The target is the small subunit of exodeoxyribonuclease 7 from Eubacteriales. Its site comprises the N-terminal loop and a helical surface where acidic residues lie beside a hydrophobic patch.

Target sequence: MNKKLTFEQADAKLDEVVAKLENSQLPLKESVDCYTEACELLAFCMQELSESKGKIEDINTKLNNICNTDGDE

Starting antibody Fv: VH: QITLKESGPTLVKPTQTLTLTCTFSGFSLSTSSVGVSWIRQPPGKALEWLASIWSDDSKGNNPSLKSRLTVTKDTSKNQVVLTMTNMDPVDTATYYCARARLFGGDTPTFRVWGQGTLVTVSS VL: DIQMTQSPSSLSTSVGDRVTITCRASQGDDYLVAWYQQKPGKAPKLLIYATSLLRSGVASRFSGSGSGTDFTFTISSLQPEDVATYFCQQGDKYTATFGQGTKLEIK

Structure prediction before any mutation:
């Protein structure tokens, strides 16, 4: 039960969230939450593919600059 | 800007019921995959999660505190209420509410915290 | 119910040193763990989520790793502002558990 998110599960969830953003007329607050979720799932997926410290730091920096995750701050 | 603030009594006598209100702004619990959680910390000691209530009305309570805890929400007022019965001096702690998010739909993280309120349980 | 055992309970070291804190889950496999920093008199602050991902705005000297039941938090080069207590945390939708905390000081 304690086995957690795999790459394939995160990728599927990311597709679902992206589709919601692209095909829905979400209220602004819900859109921000949905965007945050997509960015963090993307970061997780890219880290799973890369497994490198340099790439991990680059991914986090790019997401901070592109994906506005300040909705949780 | 997301903010949360805890309110309620700061002094409670043993056996009394504590009721704390978390008033938040900058987000809603009506349609998102977020929640509000209560966490406490006795002076100089570890953090202890108490309860969570999620936007889909699902709830969790710390099993070591069992039926002492009730958490409810009022989405129209942006409030979450924690009720804790039968207070004891060991329950003296700073009580925080925090905005929670489930990573991947499964894993809670506590992202924005209130300032906390110290509740002292003493005769 | 899952317990998180964090070690050491306290640590005193010098500016510039590498700091390592560990957290072990009592059961489970492939948990995702979060790490929090708490400075005196302040609420905790989330630094790391999903075991190894830095929250936006967190300094790159902080890192996390681990799998199964064993997780590690690292500060690559301790700075004066990193004096704090650090907590690991895991859970699911219905429960959450924090480690006991590690108090970090500069000697």
């Amino acid at each position: 039960m304690n086995k957690k998110l795999t790459f394939e599960q995160a990728d599927a969830k990311l597709d679902e969230v992206v589709a919601k953003l692209e095909n829905s007329q979400l209220p602004l607050k819900e859109s921000v939450d949905c965007y945050t979720e997509a960015c963090e799932l993307l970061a997780f997926c890219m880290q799973e593919l890369s497994e490198s410290k340099g790439k991990i730091e680059d991914i986090n920096t790019k997401l901070n600059n592109i994906c506005n995750t300040d909705g949780d701050e | 800007q997301i903010t949360l603030k805890e309110s309620g009594p700061t002094l409670v006598k043993p056996t009394q019921t504590l009721t704390l209100t978390c008033t938040f702004s900058g987000f809603s619990l009506s349609t998102s995959s977020v929640g509000v959680s209560w966490i406490r910390q006795p002076p100089g000691k570890a953090l202890e999660w108490l309860a969570s209530i999620w936007s889909d009305d699902s709830k969790g309570n710390n099993p070591s505190l069992k039926s002492r805890l009730t958490v409810t929400k009022d989405t129209s007022k942006n409030q979450v209420v924690l009720t804790m019965t039968n207070m004891d001096p060991v329950d003296t702690a700073t009580y925080y509410c925090a905005r929670a998010r489930l990573f991947g739909g499964d894993t809670p993280t506590f992202r924005v915290w209130g300032q906390g309120t110290l509740v002292t349980v003493s005769s | 119910d899952i317990q998180m055992t964090q070690s050491p309970s306290s640590l005193s070291t010098s500016v510039g040193d590498r700091v390592t804190i560990t957290c072990r889950a009592s059961q489970g496999d492939d948990y995702l763990v979060a790490w929090y920093q708490q400075k005196p008199g302040k609420a905790p602050k989330l630094l790391i989520y999903a075991t190894s991902l830095l929250r936006s705005g967190v300094a790159s000297r902080f890192s996390g790793s681990g799998s199964g039941t064993d997780f590690t938090f690292t500060i690559s080069s301790l700075q004066p502002e990193d004096v704090a207590t650090y907590f690991c945390q895991q859970g699911d939708k219905y429960t959450a558990t924090f480690g006991q905390g590690t108090k970090l000081e500069i000697k």

All structures and binding effects described here are inferred by computation, not observed in experiments. Numbering is sequential along each chain. Antibody residues are marked heavy-chain or light-chain, and each variant is compared with the parent, the best design so far.

The first variant changes heavy-chain R to N at position 111 (CDR-H3) and light-chain S to H at position 56 (CDR-L2). The arginine forms a salt bridge with target E40, while the serine has no steady contact. The pair is likely a setback, and the starting design remains the parent. The variant cannot be placed reliably on the target, but lost charge pairing is a plausible cause.

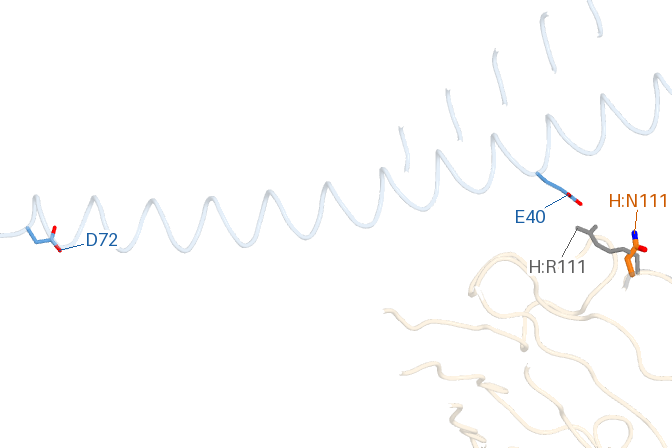
Heavy-chain R to N at position 111 is shown with target E40 and D72, with the old side chain gray, the new one orange and target residues blue. Only one of the repeated predictions is pictured each time, with dashes for its possible hydrogen bonds; only those that persist from model to model count as bonds in the text.

The second variant combines heavy-chain F to T at position 103, heavy-chain G to F at position 104 and light-chain L to T at position 53. On the target, the phenylalanine rests against L5, E40 and F44, the glycine grazes L5 and L41, and the leucine covers A43, F44 and Q47. The predicted effect is unfavorable. No dependable pose emerges, though the small, polar threonines probably cover the hydrophobic patch poorly.

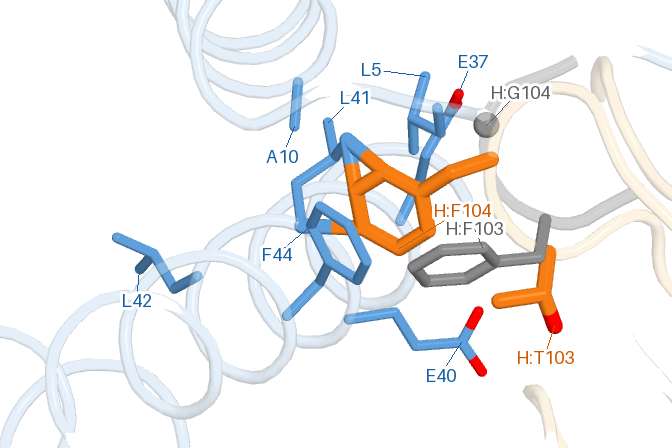
Heavy-chain F to T at position 103 and G to F at position 104 appear with target L5, E40, L41 and F44.

Next, light-chain L to Y at position 53, on target A43, F44 and Q47, accompanies heavy-chain V to I at position 112, which lacks a steady contact. Should the binder carry both, its affinity is predicted to fall. The new contacts are uncertain, but tyrosine may fit the helix less well than leucine.

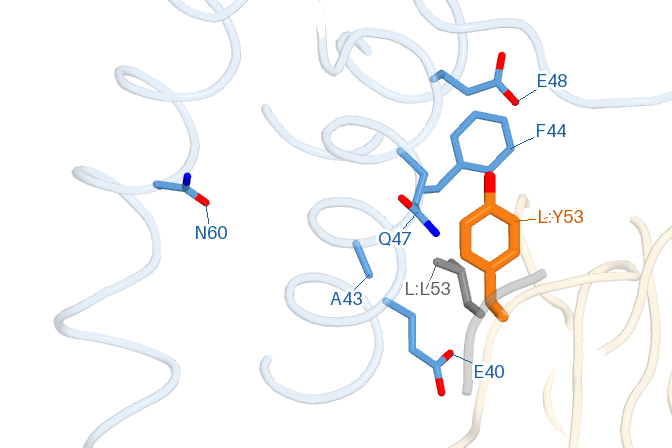
Light-chain L to Y at position 53 is shown with target A43, F44 and Q47.

The fourth variant has three light-chain substitutions: D to Q at position 30, Y to E at position 31 and G to Y at position 91. The aspartate hydrogen-bonds backbone to backbone with target K4, the tyrosine lies against and hydrogen-bonds to target N2, and the glycine has no stable partner. The set is likely a step back. Its pose is unresolved, although losing the ring may loosen the hold on the N-terminal loop.

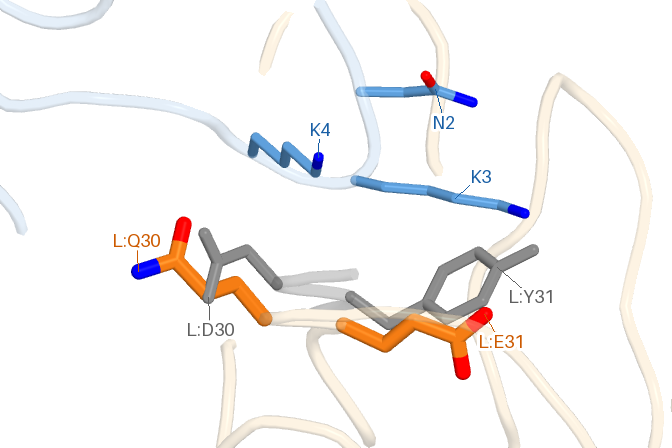
Light-chain D to Q at position 30 and Y to E at position 31 appear with target N2, K3 and K4.

Heavy-chain R to H at position 99 and R to I at position 101 come with light-chain Y to F at position 31. Both CDR-H3 arginines form salt bridges with target D33, and the tyrosine bonds to target N2. The computed effect is unfavorable. No reliable complex is modelled, but D33 presumably loses both positive partners, and phenylalanine lacks tyrosine's hydroxyl.

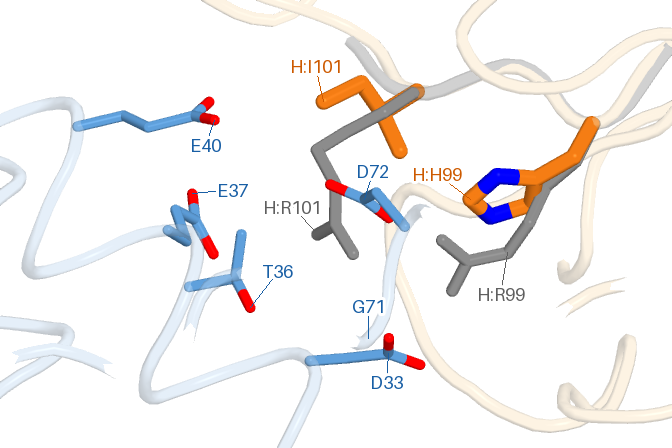
Heavy-chain R to H at position 99 and R to I at position 101 are overlaid on the parent's pose, with target D33, T36 and E37.

The sixth variant changes heavy-chain R to Y at positions 99 and 101, both paired with target D33, and light-chain L to V at position 53 on the hydrophobic patch. With these substitutions, affinity is expected to fall. The geometry is uncertain, but tyrosine's hydrogen bonding probably cannot stand in for a positive charge.

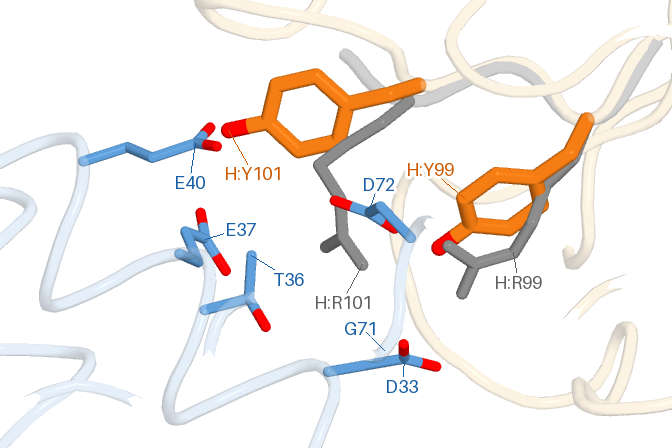
Heavy-chain R to Y at positions 99 and 101 is overlaid on the parent's pose, with target D33, T36 and E37.

Heavy-chain G to M at position 104 is combined with light-chain Y to R at position 49 and L to N at position 53. The glycine brushes target L5 and L41, the framework tyrosine leans on target E40, and the leucine covers the hydrophobic patch. The combination is likely a setback. Without a trustworthy pose, crowding by methionine cannot be separated from lost light-chain packing.

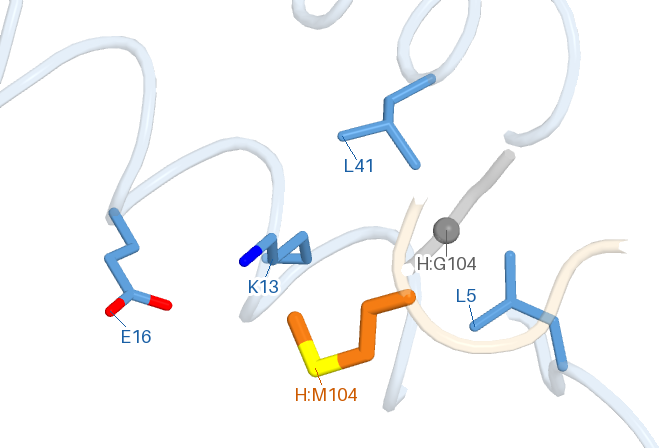
Heavy-chain G to M at position 104 is overlaid on the parent's pose, with target L5, K13 and L41.

The eighth variant alters light-chain CDR-L2 through L to V at position 53 and S to W at position 56. Only the leucine steadily touches the target, at A43, F44 and Q47. The prediction is unfavorable. The new contacts are undefined; valine may be too short to reach the patch, though the tryptophan could also matter.

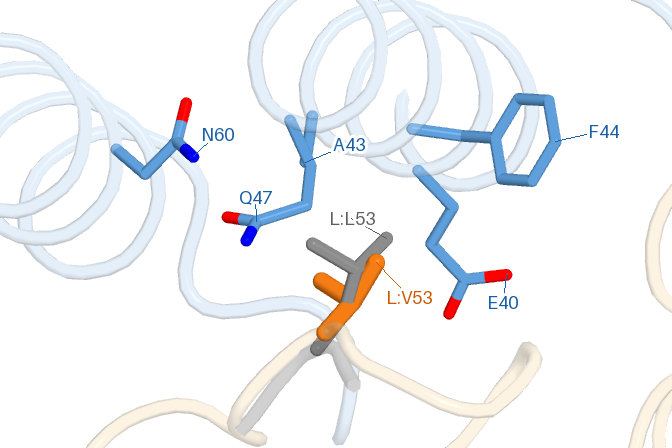
Light-chain L to V at position 53 is shown with target A43, F44 and Q47.

Heavy-chain R to Y at position 111 and light-chain L to F at position 53 replace the charged partner of target E40 and the leucine beside target F44. Should the binder carry both, its modelled affinity falls. No clear pose results, but tyrosine, like asparagine earlier, offers E40 no opposing charge.

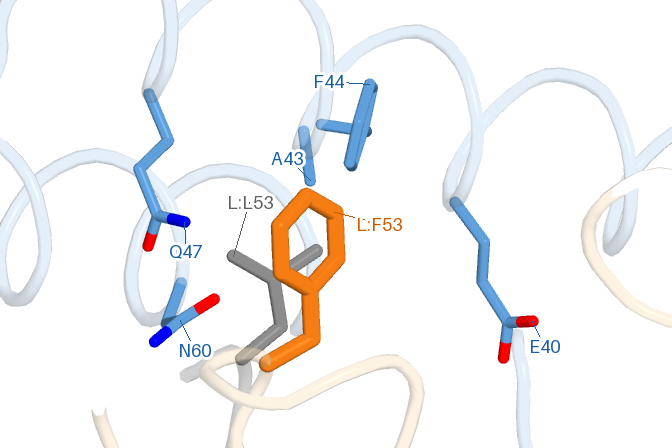
Light-chain L to F at position 53 is overlaid on the parent's pose, with target A43, F44 and Q47.

The tenth variant joins heavy-chain F to W at position 103 with light-chain Y to R at position 31 and L to Y at position 53. The phenylalanine and leucine both meet target F44, and the original tyrosine holds target N2. The set is likely a loss, so the starting design is still the parent. Placement is unreliable, but two larger rings may crowd F44.

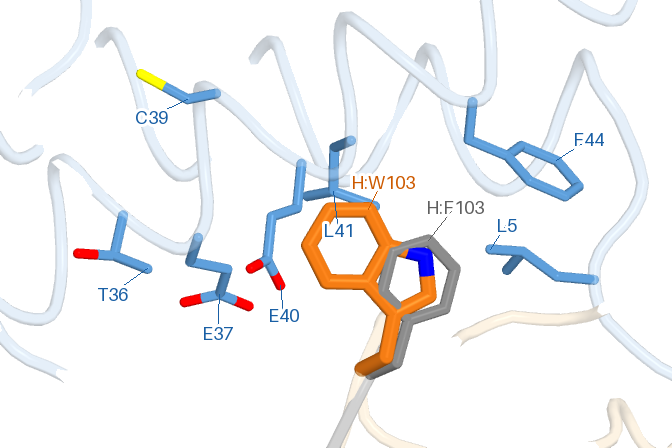
Heavy-chain F to W at position 103 is overlaid on the parent's pose, with target L5, E40, L41 and F44.

The next variant has three heavy-chain substitutions: G to A at position 26 and T to Y at position 31 in CDR-H1, and D to N at position 106 in CDR-H3. The glycine grazes target K29, the threonine touches and hydrogen-bonds to target E30, and the aspartate has no steady contact. The predicted effect is favorable, and this variant becomes the parent.

The tyrosine gives up the hydrogen bond but spans target E30 and D33. The asparagine brushes target N2, K3 and L5, and the alanine still grazes K29. Light-chain A50 now meets target F44, while heavy-chain R101 loses its bond to the target D33 backbone. Broader packing and one less negative charge near an acidic target may both help.

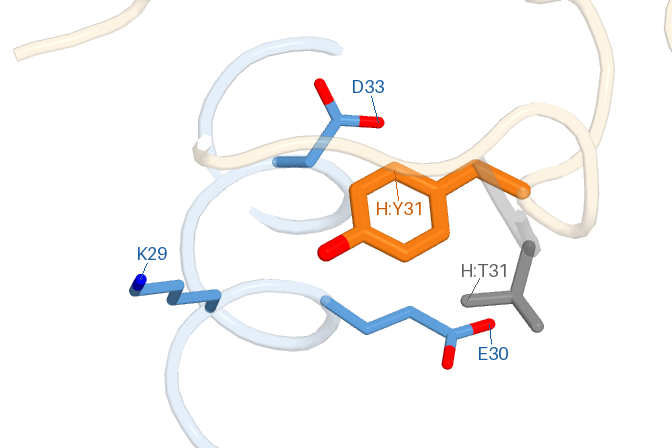
Heavy-chain T to Y at position 31 is shown with target K29, E30 and D33.

Heavy-chain V to T at position 34 comes with light-chain L to I at position 32 and A to R at position 50. On the target, the valine skims D33, the leucine contacts L5 and F44, and the alanine also meets F44. With all three, affinity is predicted to fall sharply, and the parent is kept. The pose is unresolved, but a long, charged arginine probably suits the hydrophobic patch badly.

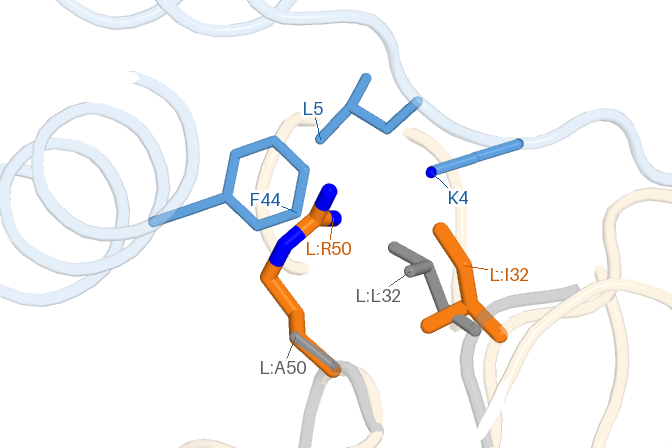
Light-chain L to I at position 32 and A to R at position 50 are overlaid on the parent's pose, with target K4, L5 and F44.

The thirteenth variant combines heavy-chain R to K at position 99 with light-chain R to Q at position 55 and A to S at position 96. Only the heavy-chain arginine has a steady contact, its salt bridge to target D33. The set is likely an improvement and is carried forward.

Lysine keeps the bridge, the glutamine just reaches target E40, and the serine has no steady partner. Hydrogen bonds form from heavy-chain S33 to target E37, heavy-chain R101 to the target D33 backbone, and light-chain Q90 to target N2. Light-chain D30 loses its backbone bond to target K4, and light-chain A50 leaves target F44. The substituted residues' own contacts do not explain the gain, which may reflect a resettled interface.

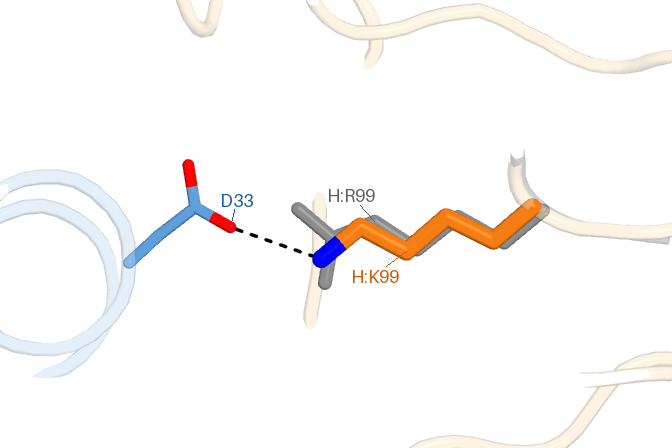
Heavy-chain R to K at position 99 is shown with target D33.

Heavy-chain S to R at position 30 and P to A at position 108 replace a serine that lightly touches target E30 and a proline with no steady contact. The computed effect is favorable, and both enter the parent. The arginine lies against E30 without a modelled salt bridge, and the alanine gains no partner. Heavy-chain Y31 extends to target C34 and E37, hydrogen-bonding to the latter. Heavy-chain R101 loses its packing and salt bridge with E37, and heavy-chain S33 loses a bond to target K13. Fuller CDR-H1 coverage of the acidic helix may outweigh these losses.

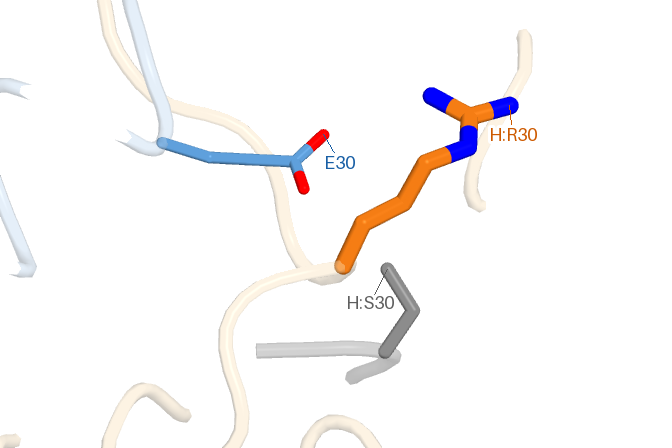
Heavy-chain S to R at position 30 is shown with target E30.

Heavy-chain R to S at position 101 is paired with light-chain G to S at position 91. The arginine holds target D33 by a salt bridge and a backbone hydrogen bond and rests on target T36, while the glycine grazes target N2. Should the binder carry both, its affinity is expected to drop steeply, so the parent stands. No dependable pose is found, but serine has neither arginine's charge nor its reach, which probably matters most.

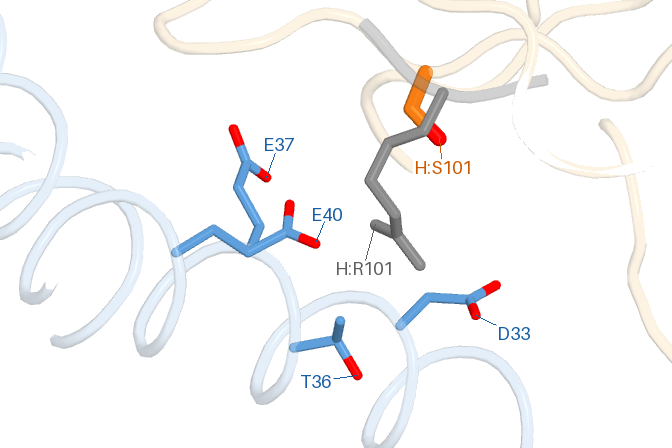
Heavy-chain R to S at position 101 is shown with target D33, T36 and E37.

The sixteenth variant carries heavy-chain Y to R at position 31, heavy-chain N to W at position 106 and light-chain G to E at position 91. On the target, the tyrosine covers E30, D33, C34 and E37 and bonds to E37, the asparagine bonds to the K3 backbone, and the glycine brushes N2. The set is likely a major setback and is not kept. Its contacts cannot be assigned, but positive charge may be a poor exchange for the ring's broad packing, and either bulky addition could crowd the N-terminal loop.

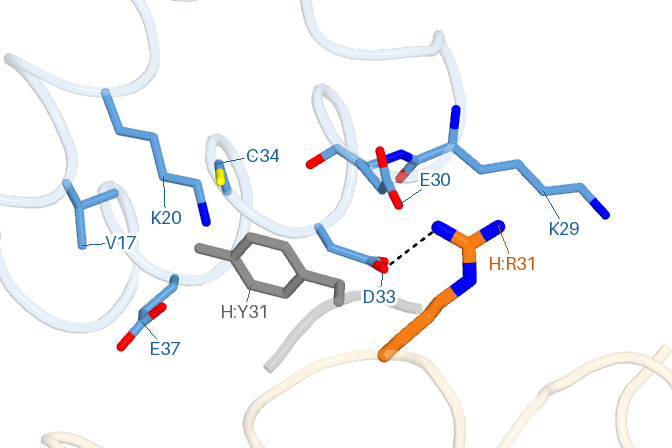
Heavy-chain Y to R at position 31 is shown with target E30, D33, C34 and E37.

The best design overall is the fourteenth variant, which inherits the substitutions of the eleventh and thirteenth. It is predicted to be far better than the start, with moderate confidence in its interface.

Final sequence: VH: QITLKESGPTLVKPTQTLTLTCTFSAFSLRYSSVGVSWIRQPPGKALEWLASIWSDDSKGNNPSLKSRLTVTKDTSKNQVVLTMTNMDPVDTATYYCAKARLFGGNTATFRVWGQGTLVTVSS VL: DIQMTQSPSSLSTSVGDRVTITCRASQGDDYLVAWYQQKPGKAPKLLIYATSLLQSGVASRFSGSGSGTDFTFTISSLQPEDVATYFCQQGDKYTSTFGQGTKLEIK

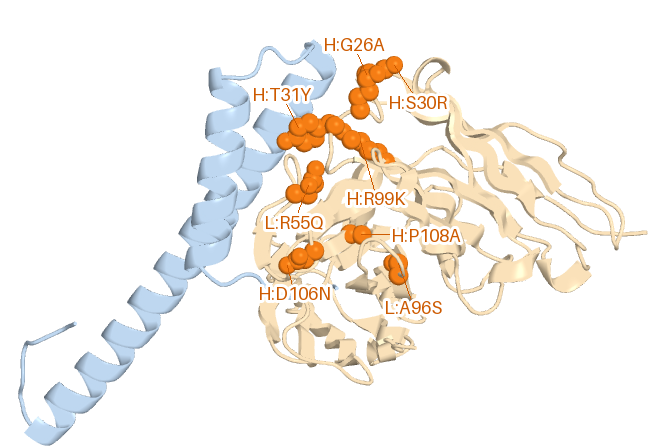
The final complex shows the target in pale blue and the binder in pale orange, with side chains that differ from the start as orange spheres.

Because every variant changes several residues, each position's role is an inference. Along the target's acidic helix, the predictions favor positive side chains: heavy-chain K99 and R101 at target D33, heavy-chain R111 at target E40 and heavy-chain R30 at target E30. They also favor a hydrogen-bonding aromatic ring, heavy-chain Y31, between target E30 and E37. Around target F44, they favor hydrophobic residues of the original size, heavy-chain F103 and light-chain L53. The target's N-terminal loop is held by packing and hydrogen bonds from light-chain D30, Y31, L32, Q90 and D92 and heavy-chain N106 and T107. The predictions argue against neutralizing the partners of target D33 or E40, resizing or adding polarity to the residues on the hydrophobic patch, and replacing the small heavy-chain G104 or light-chain G91.